# Fitting a helical minibinder to an apolar patch among charges on a DUF177 protein

The site on this DUF177 domain-containing protein from Ammoniphilus poses a mixed chemical problem. A helix presents exposed leucines among polar side chains, with a tyrosine and proline loop on one flank and a very acidic stretch on the other. A binder has to cover the apolar surface while giving the surrounding charges and amides either partners or water.

Target sequence: MKILVNELEKVQGQRQQLEGPVITKGIKYPHLQFENFTFMGQAQKIAELVDVAGDLSGAIKTGCSRCATPTTYDFSTSFSEQFSDQIEQVDDDEDEAESEIIPYQGVEIDLTPYFRQTILLDMPQIYLCSDTCKGLCPTCGTNWNEQTCSCNNERIDPRLADLALFFKKDKE

Starting binder, 72 residues with three helices: RLSKRLQKVREFLQRFFNANKRGGSEEDFKFAENLVEQILEDNPHRSKRFRKAALKILKEFFEFFFKKKKKQ

Structure prediction before any mutation:
């Protein structure tokens, strides 16, 4: 999906509908299939600023993270980005803060990389067939959603507790 | 202070490593590094500062896990 900046310039200040399929085949993530992704939103140009806002939605097909049952997750997230050709592209950034406005050049903006970034950063890392999924027995593979087993599973991994402390320290 | 995009990278990494309850292996870190590199490659206007900061966040996760593992 590309924005034609010259067309937005002709109708400056007016929100133009922007919708269509999102190309997800370039996303490299094992065990996930990204299907029927679409963007539905608006674009406008006000002065030097191109504003794009809307919703990204689609389906993620994978196995349940706890029991491996095939699962489809209905993904939806908001998208909001601003572009300007009046911002220098800085290759040496030791002393500069990163701008939230994205630089571009020319008469077109390709939204595909920014859609893919948003999907990758916003998608969940755990996919469950049910909010109450009990998972598989780690010893015998019994699906605890369907039956029980007599295995003794007493292992605890203390490193997961320390990860929570690590994030609290950085949140200040 | 992190930018909005760097905060999203940090939150992604937090969710990624939280989801891996037995996690922190070198394989998990290599996978996370490849995902961050994929994001950086797909965004042609990323600054060198953004790239350095994103990889620094990942390195801090690595040092936290391996520093703890050596003490155990």

All structures here were computed, and every statement about binding rests on a prediction of interface quality rather than a measurement. Replacements always refer to binder residues.

## Step 1. Position 38

Q38->W was predicted to destabilize the complex severely. The glutamine, in helix 2, had hydrogen bonded to the backbone of target K28 and lain against K28 and L120. Tryptophan gave no reliable pose, perhaps because a rigid indole could neither fit there nor reproduce that bond.

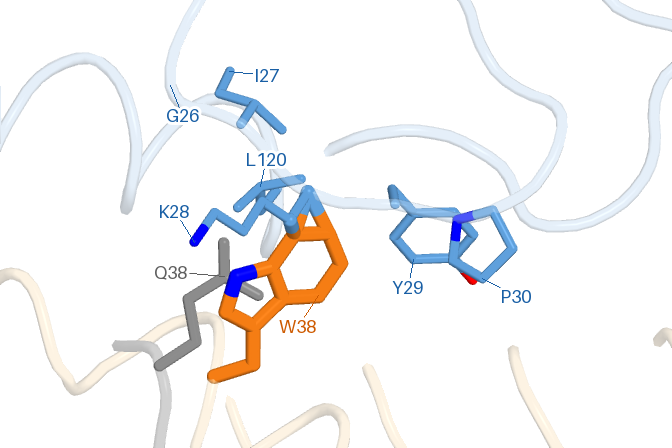
Q38->W near target K28, Y29 and L120, with the old side chain gray, the new one orange and target residues blue. Only one of the repeated predictions is pictured each time, with dashes for its possible hydrogen bonds; the text goes by what most predictions agree on, which may be fewer bonds.

## Step 2. Positions 8, 16, 43 and 64

After K8->R/F16->M/N43->D/F64->E, predicted affinity held roughly steady, and the starting design was retained. In helix 1, R8 kept the salt bridge to target D122 and M16 still touched target Q125. Loop residue D43 added a hydrogen bond to target Y114, while helix 3 lost its contact with target F166 and the pose shifted. Gains and losses may have cancelled.

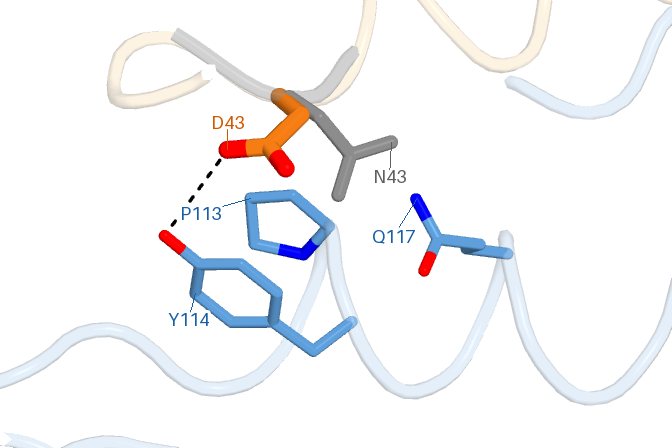
N43->D beside target P113, Y114 and Q117.

## Step 3. Position 23

With G23->M, the binder was expected to bind about as strongly as before. This loop glycine had only grazed target D157 and R159, and methionine found no lasting partner. It was not kept.

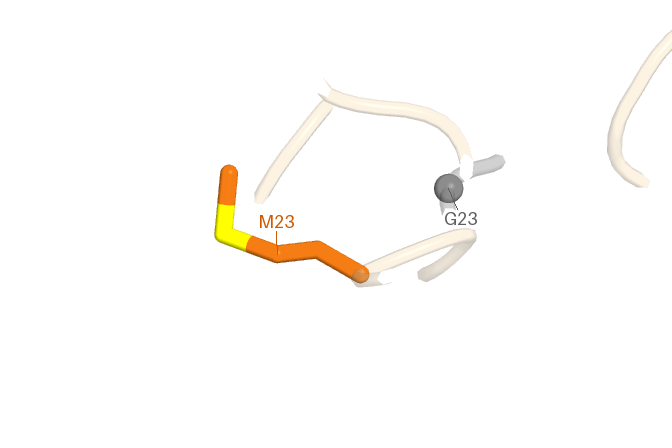
G23->M, with no target residue close enough to be drawn.

## Step 4. Positions 5 and 8

R5->K/K8->R was expected to increase binding, and the variant became the best design so far. Both helix 1 positions stayed positive, as suits their acidic neighbors. K5 kept the salt bridge to target E81 but exchanged the arginine's contacts with target S99 and E100 for a hydrogen bond to Q117. R8 still paired with target D122. Neither replacement was tested alone.

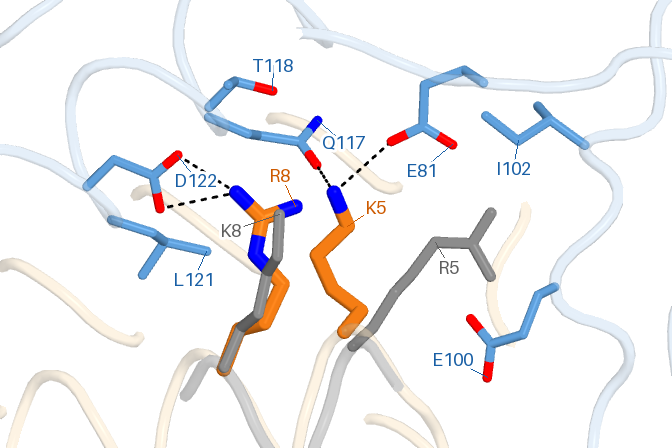
R5->K/K8->R among target E81, E100, Q117, L121 and D122.

## Step 5. Positions 9 and 19

V9->A/A19->I likely made a far poorer binder than the best design so far. V9, in helix 1, had rested on target L121, and loop residue A19 on target Q125 and I126. No dependable pose emerged. Lost packing at one position or crowding at the other could have been responsible.

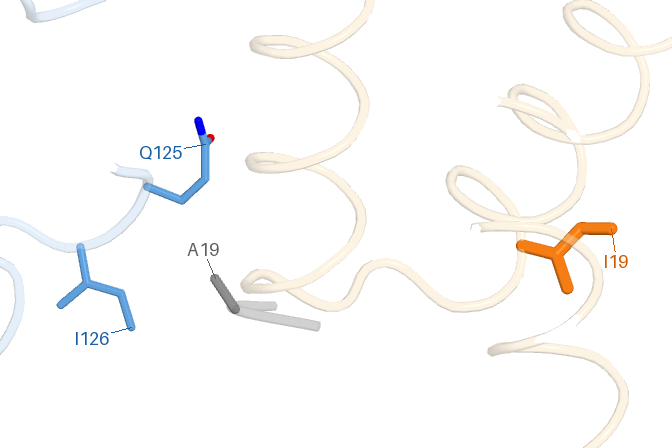
A19->I near target Q125 and I126, with the variant laid onto the earlier pose.

## Step 6. Positions 12, 15 and 31

The F12->A/R15->F/F31->N variant was predicted to bind much less avidly. F12 had covered target L121 and Q125, R15 had hydrogen bonded to the L121 backbone, and F31 had sat against target Y29 and P30. Removing two rings and a hydrogen bond donor together left no credible pose, and the blame could not be divided.

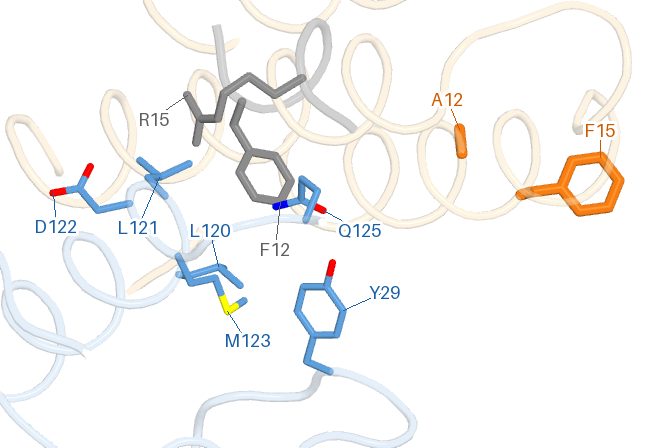
R15->F/F12->A near target L120, L121 and Q125, with the variant laid onto the earlier pose.

## Step 7. Positions 31, 42 and 52

F31->L/D42->F/K52->R stabilized the modelled complex and was carried forward. In helix 2, D42 had touched target P113 and Q117 and formed a salt bridge with R116. Phenylalanine gave up that bridge but spread across all of these residues, reaching target I27 and L120 too. L31 held target P30 while losing Y29, and position 52 had no steady partner before or after. The broader apolar cover from F42 was the likeliest explanation, though it was never isolated.

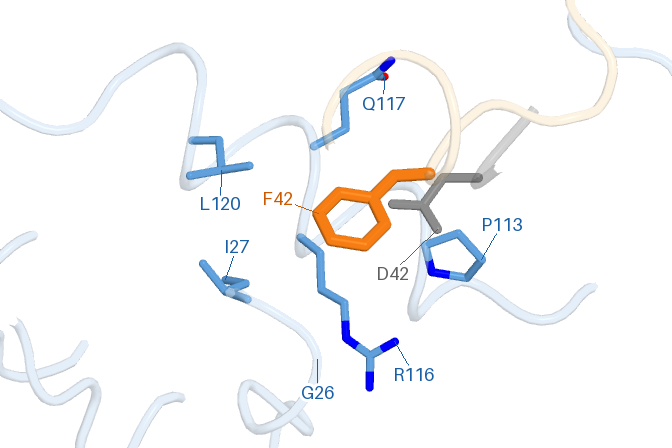
D42->F against target I27, P113, R116, Q117 and L120.

## Step 8. Positions 1, 15 and 44

As a result of R1->Y/R15->K/P44->W, predicted affinity decreased. K15 preserved the hydrogen bond to the target L121 backbone, and neither new aromatic engaged the target. Binder H45 lost its hold on target P103, so replacing the neighboring proline may have loosened that loop.

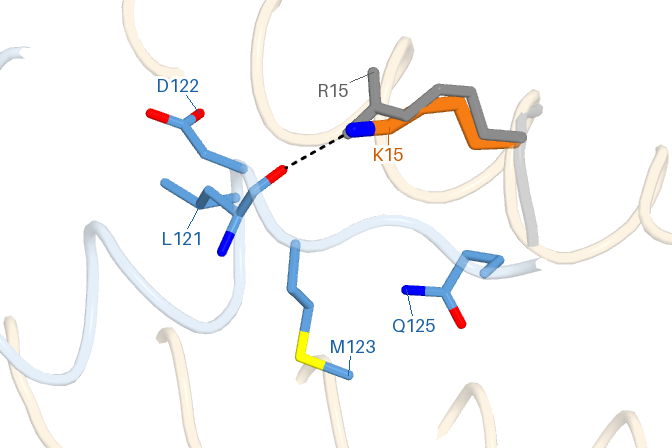
R15->K beside target L121, D122, M123 and Q125.

## Step 9. Positions 3, 12, 39 and 65

Following S3->T/F12->M/I39->V/F65->Q, the binder was predicted to bind more strongly, and all four replacements were kept. Near the N terminus, T3 settled against target E98 and E100, where serine had only brushed E100. M12 maintained the packing on target L121. V39 stayed on target L120 and L121 and added Q117, including a hydrogen bond through its own backbone, while binder L35 also reached L120. The smaller valine may have let helix 2 sit closer. Q65 gave up the contact with target L163.

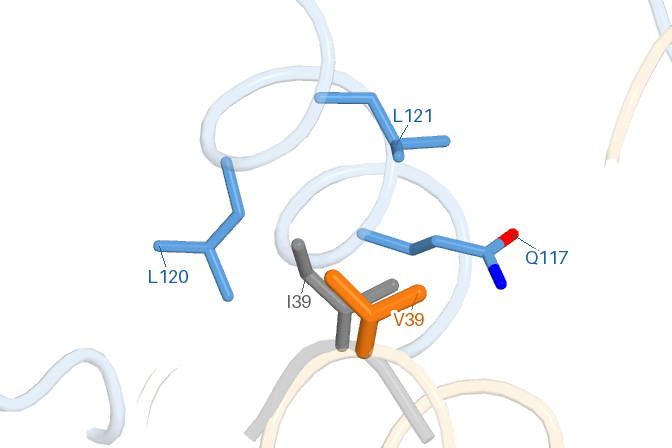
I39->V facing target Q117, L120 and L121.

## Step 10. Position 43

N43->D was expected to increase binding, and this variant became the best design so far. The asparagine had simply leaned on target Q117. Aspartate hydrogen bonded to it and also touched target Y114, while binder R52 gained a salt bridge to target D92. A carboxylate is a strong acceptor for a glutamine amide, which may explain the gain. In step 2, other replacements or a different pose could have masked the benefit.

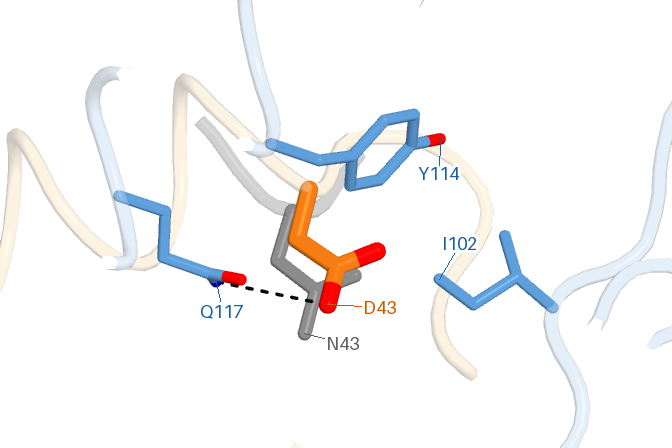
N43->D near target I102, Y114 and Q117.

## Step 11. Positions 4 and 35

K4->R/L35->A likely gave a much poorer binder. R4 kept its backbone hydrogen bond to target E100 but no longer packed there. L35, in helix 2, had spanned target Y29 and L120, whereas alanine scarcely reached L120. The pose moved, and hydrogen bonds from binder R22 and D43 disappeared.

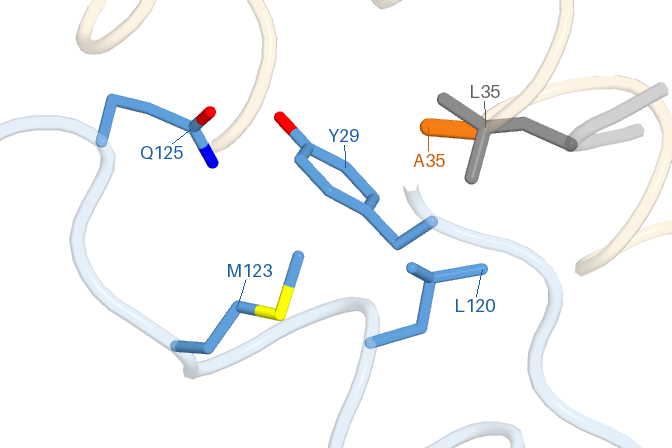
L35->A near target Y29, L120, M123 and Q125.

## Step 12. Position 22

The R22->L variant was predicted to bind less avidly than the best design so far. The loop arginine had hydrogen bonded to target Q125. Leucine, shorter and unable to donate such a bond, made no stable contact, suggesting that this edge needed a polar partner.

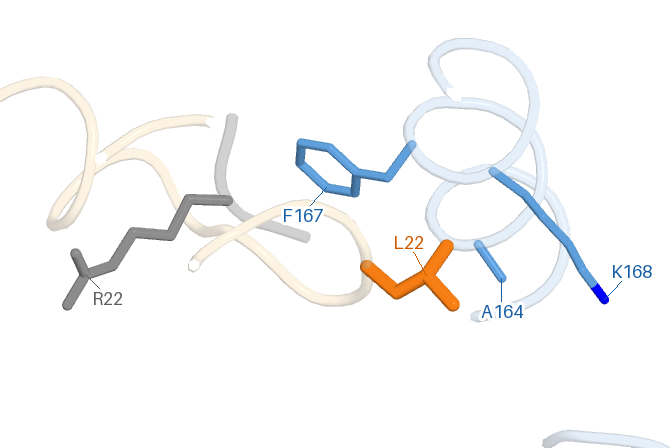
R22->L with target A164, F167 and K168, the old binder laid onto the new pose.

## Step 13. Position 38

Q38->G greatly destabilized the predicted complex. Glycine lost the bond to the target K28 backbone and most of the contact with L120, and binder R22 and D43 lost their hydrogen bonds too. Glycine may also have weakened the helix. Together with step 1, this suggested that both the size and the amide of glutamine mattered.

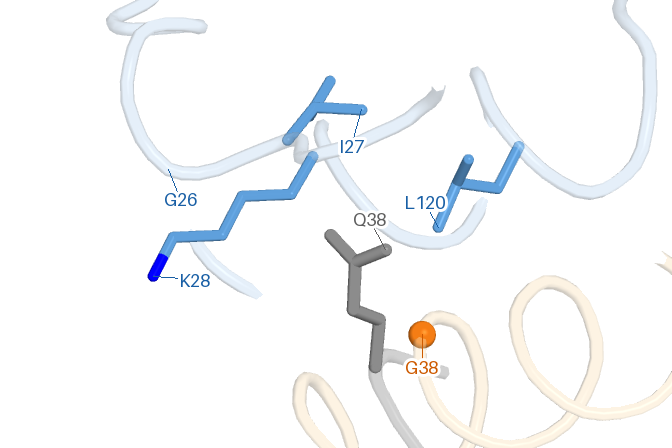
Q38->G opposite target G26, I27, K28 and L120.

## Step 14. Positions 4 and 22

With K4->R/R22->L, computed affinity fell. The bond to target Q125 and the packing on target E100 were lost, as were the contacts of binder D43 with Y114 and binder R52 with D92. The outcome resembled that of R22->L alone, so R4 offered no evident rescue.

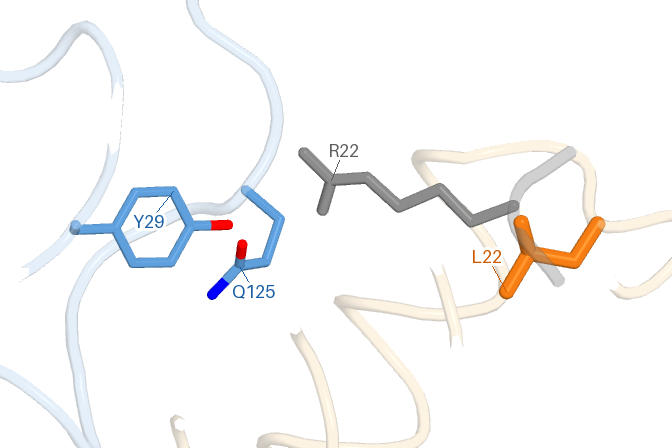
R22->L near target Y29 and Q125.

## Step 15. Positions 4, 22 and 66

Following K4->R/R22->L/F66->E, the binder was expected to bind more weakly. Position 66, in helix 3, had no steady target contact as either residue. R4 again stopped packing on target E100, and the missing bond to target Q125 was plausibly enough to explain the drop.

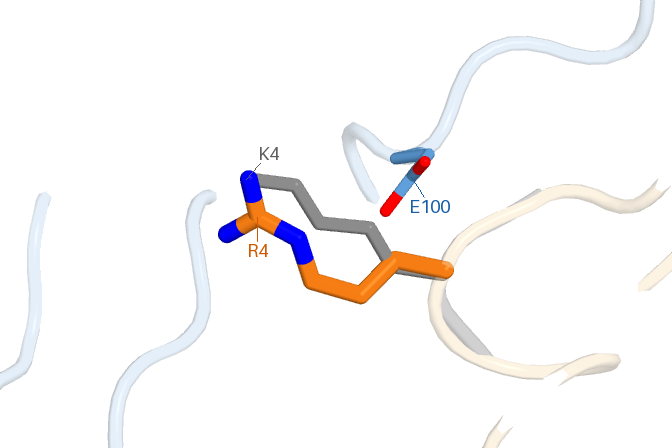
K4->R beside target E100.

## Step 16. Positions 3, 45, 46 and 49

Predicted binding of T3->S/H45->G/R46->H/R49->K stayed about level with the best design so far, which was retained. S3 and G45 largely withdrew from target E98, E100 and P103, and H46 lost the hydrogen bonds to target Q89 and S99. Position 49 remained marginal. Binder P44 moved onto target P113 and Y114, which may have compensated, or the acidic loop contacts may have contributed little.

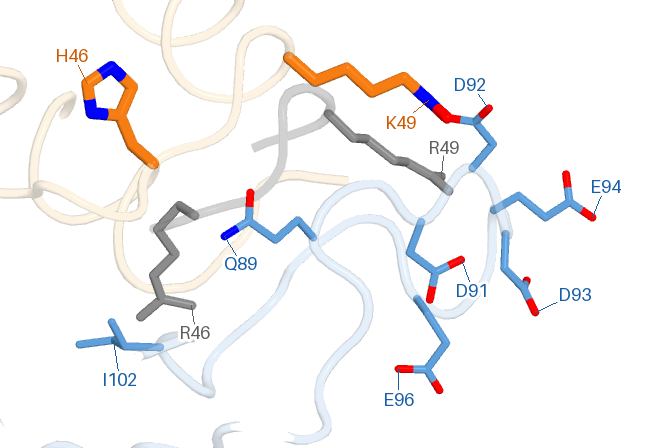
R49->K/R46->H near target Q89, D92, E94 and E96.

## Step 17. Positions 1 and 22

R1->S/R22->L likely made a far poorer binder. S1 only skimmed target E100, and L22 again lacked the bond to target Q125. Binder L31 also came away from target Y29 and P30. That might account for a larger fall than with R22->L alone, but the contacts did not reveal how a terminal serine would cause it.

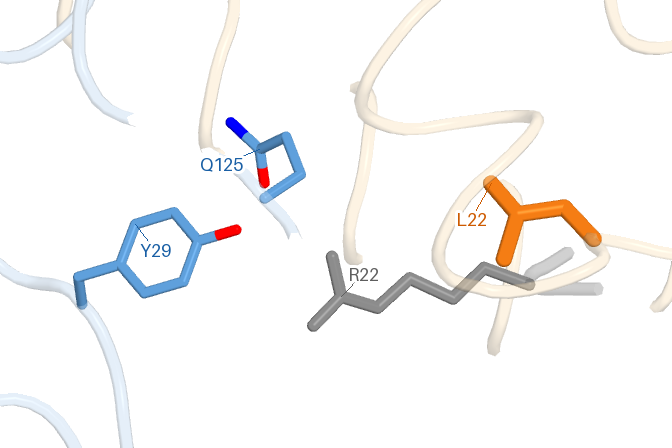
R22->L alongside target Y29 and Q125.

## Step 18. Position 35

The L35->A variant was predicted to bind far less avidly. Alanine made only glancing contact with target Y29 and L120, and binder R22 and D43 lost their bonds to Q125 and Q117. This replacement alone was therefore sufficient for a loss like that in step 11. The leucine seemed to fill an apolar gap and so hold the outlying polar contacts in register.

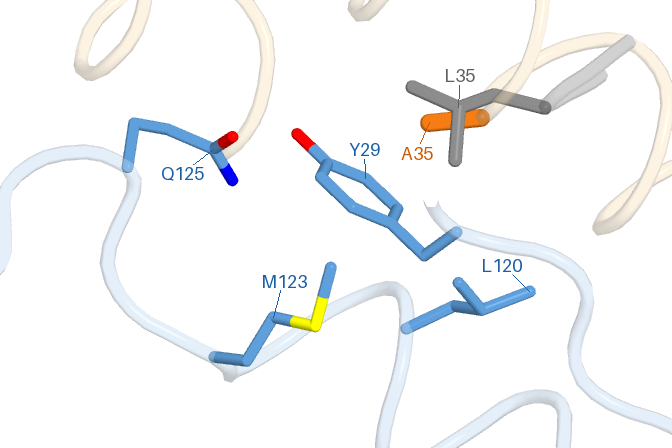
L35->A opposite target Y29, L120, M123 and Q125.

## What this target wants from a binder

The best design overall came from step 10 and included the replacements from steps 4, 7 and 9. It had a confidently modelled interface and was predicted to bind far better than the start.

Final sequence: RLTKKLQRVREMLQRFFNANKRGGSEEDFKLAENLVEQVLEFDPHRSKRFRRAALKILKEFFEFQFKKKKKQ

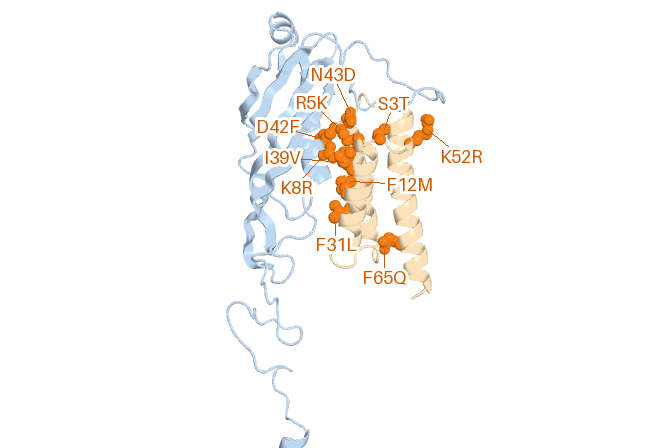
The final complex, with the target pale blue, the binder pale orange and side chains that differ from the start as orange spheres.

The predictions favored an apolar core over target L120 and L121 and the neighboring Y29 and P30. Binder L35 had the clearest support. L31, V39, F42 and M12 completed that surface, although each arrived together with other replacements.

Around the core, they favored well-placed polar groups: binder Q38 for the target K28 backbone, D43 for target Q117, and R22 for target Q125. Positive side chains at binder positions 5 and 8 met target E81 and D122, and either arginine or lysine at 15 reached the target L121 backbone. The contacts of binder positions 45 to 49 with the target's acidic flank appeared more negotiable.

The predictions argued against shrinking L35, putting tryptophan or glycine at 38, and replacing R22 with leucine. Combinations that put alanine at 9 or 12 also fared badly, and large apolar side chains that found no partner brought no evident benefit.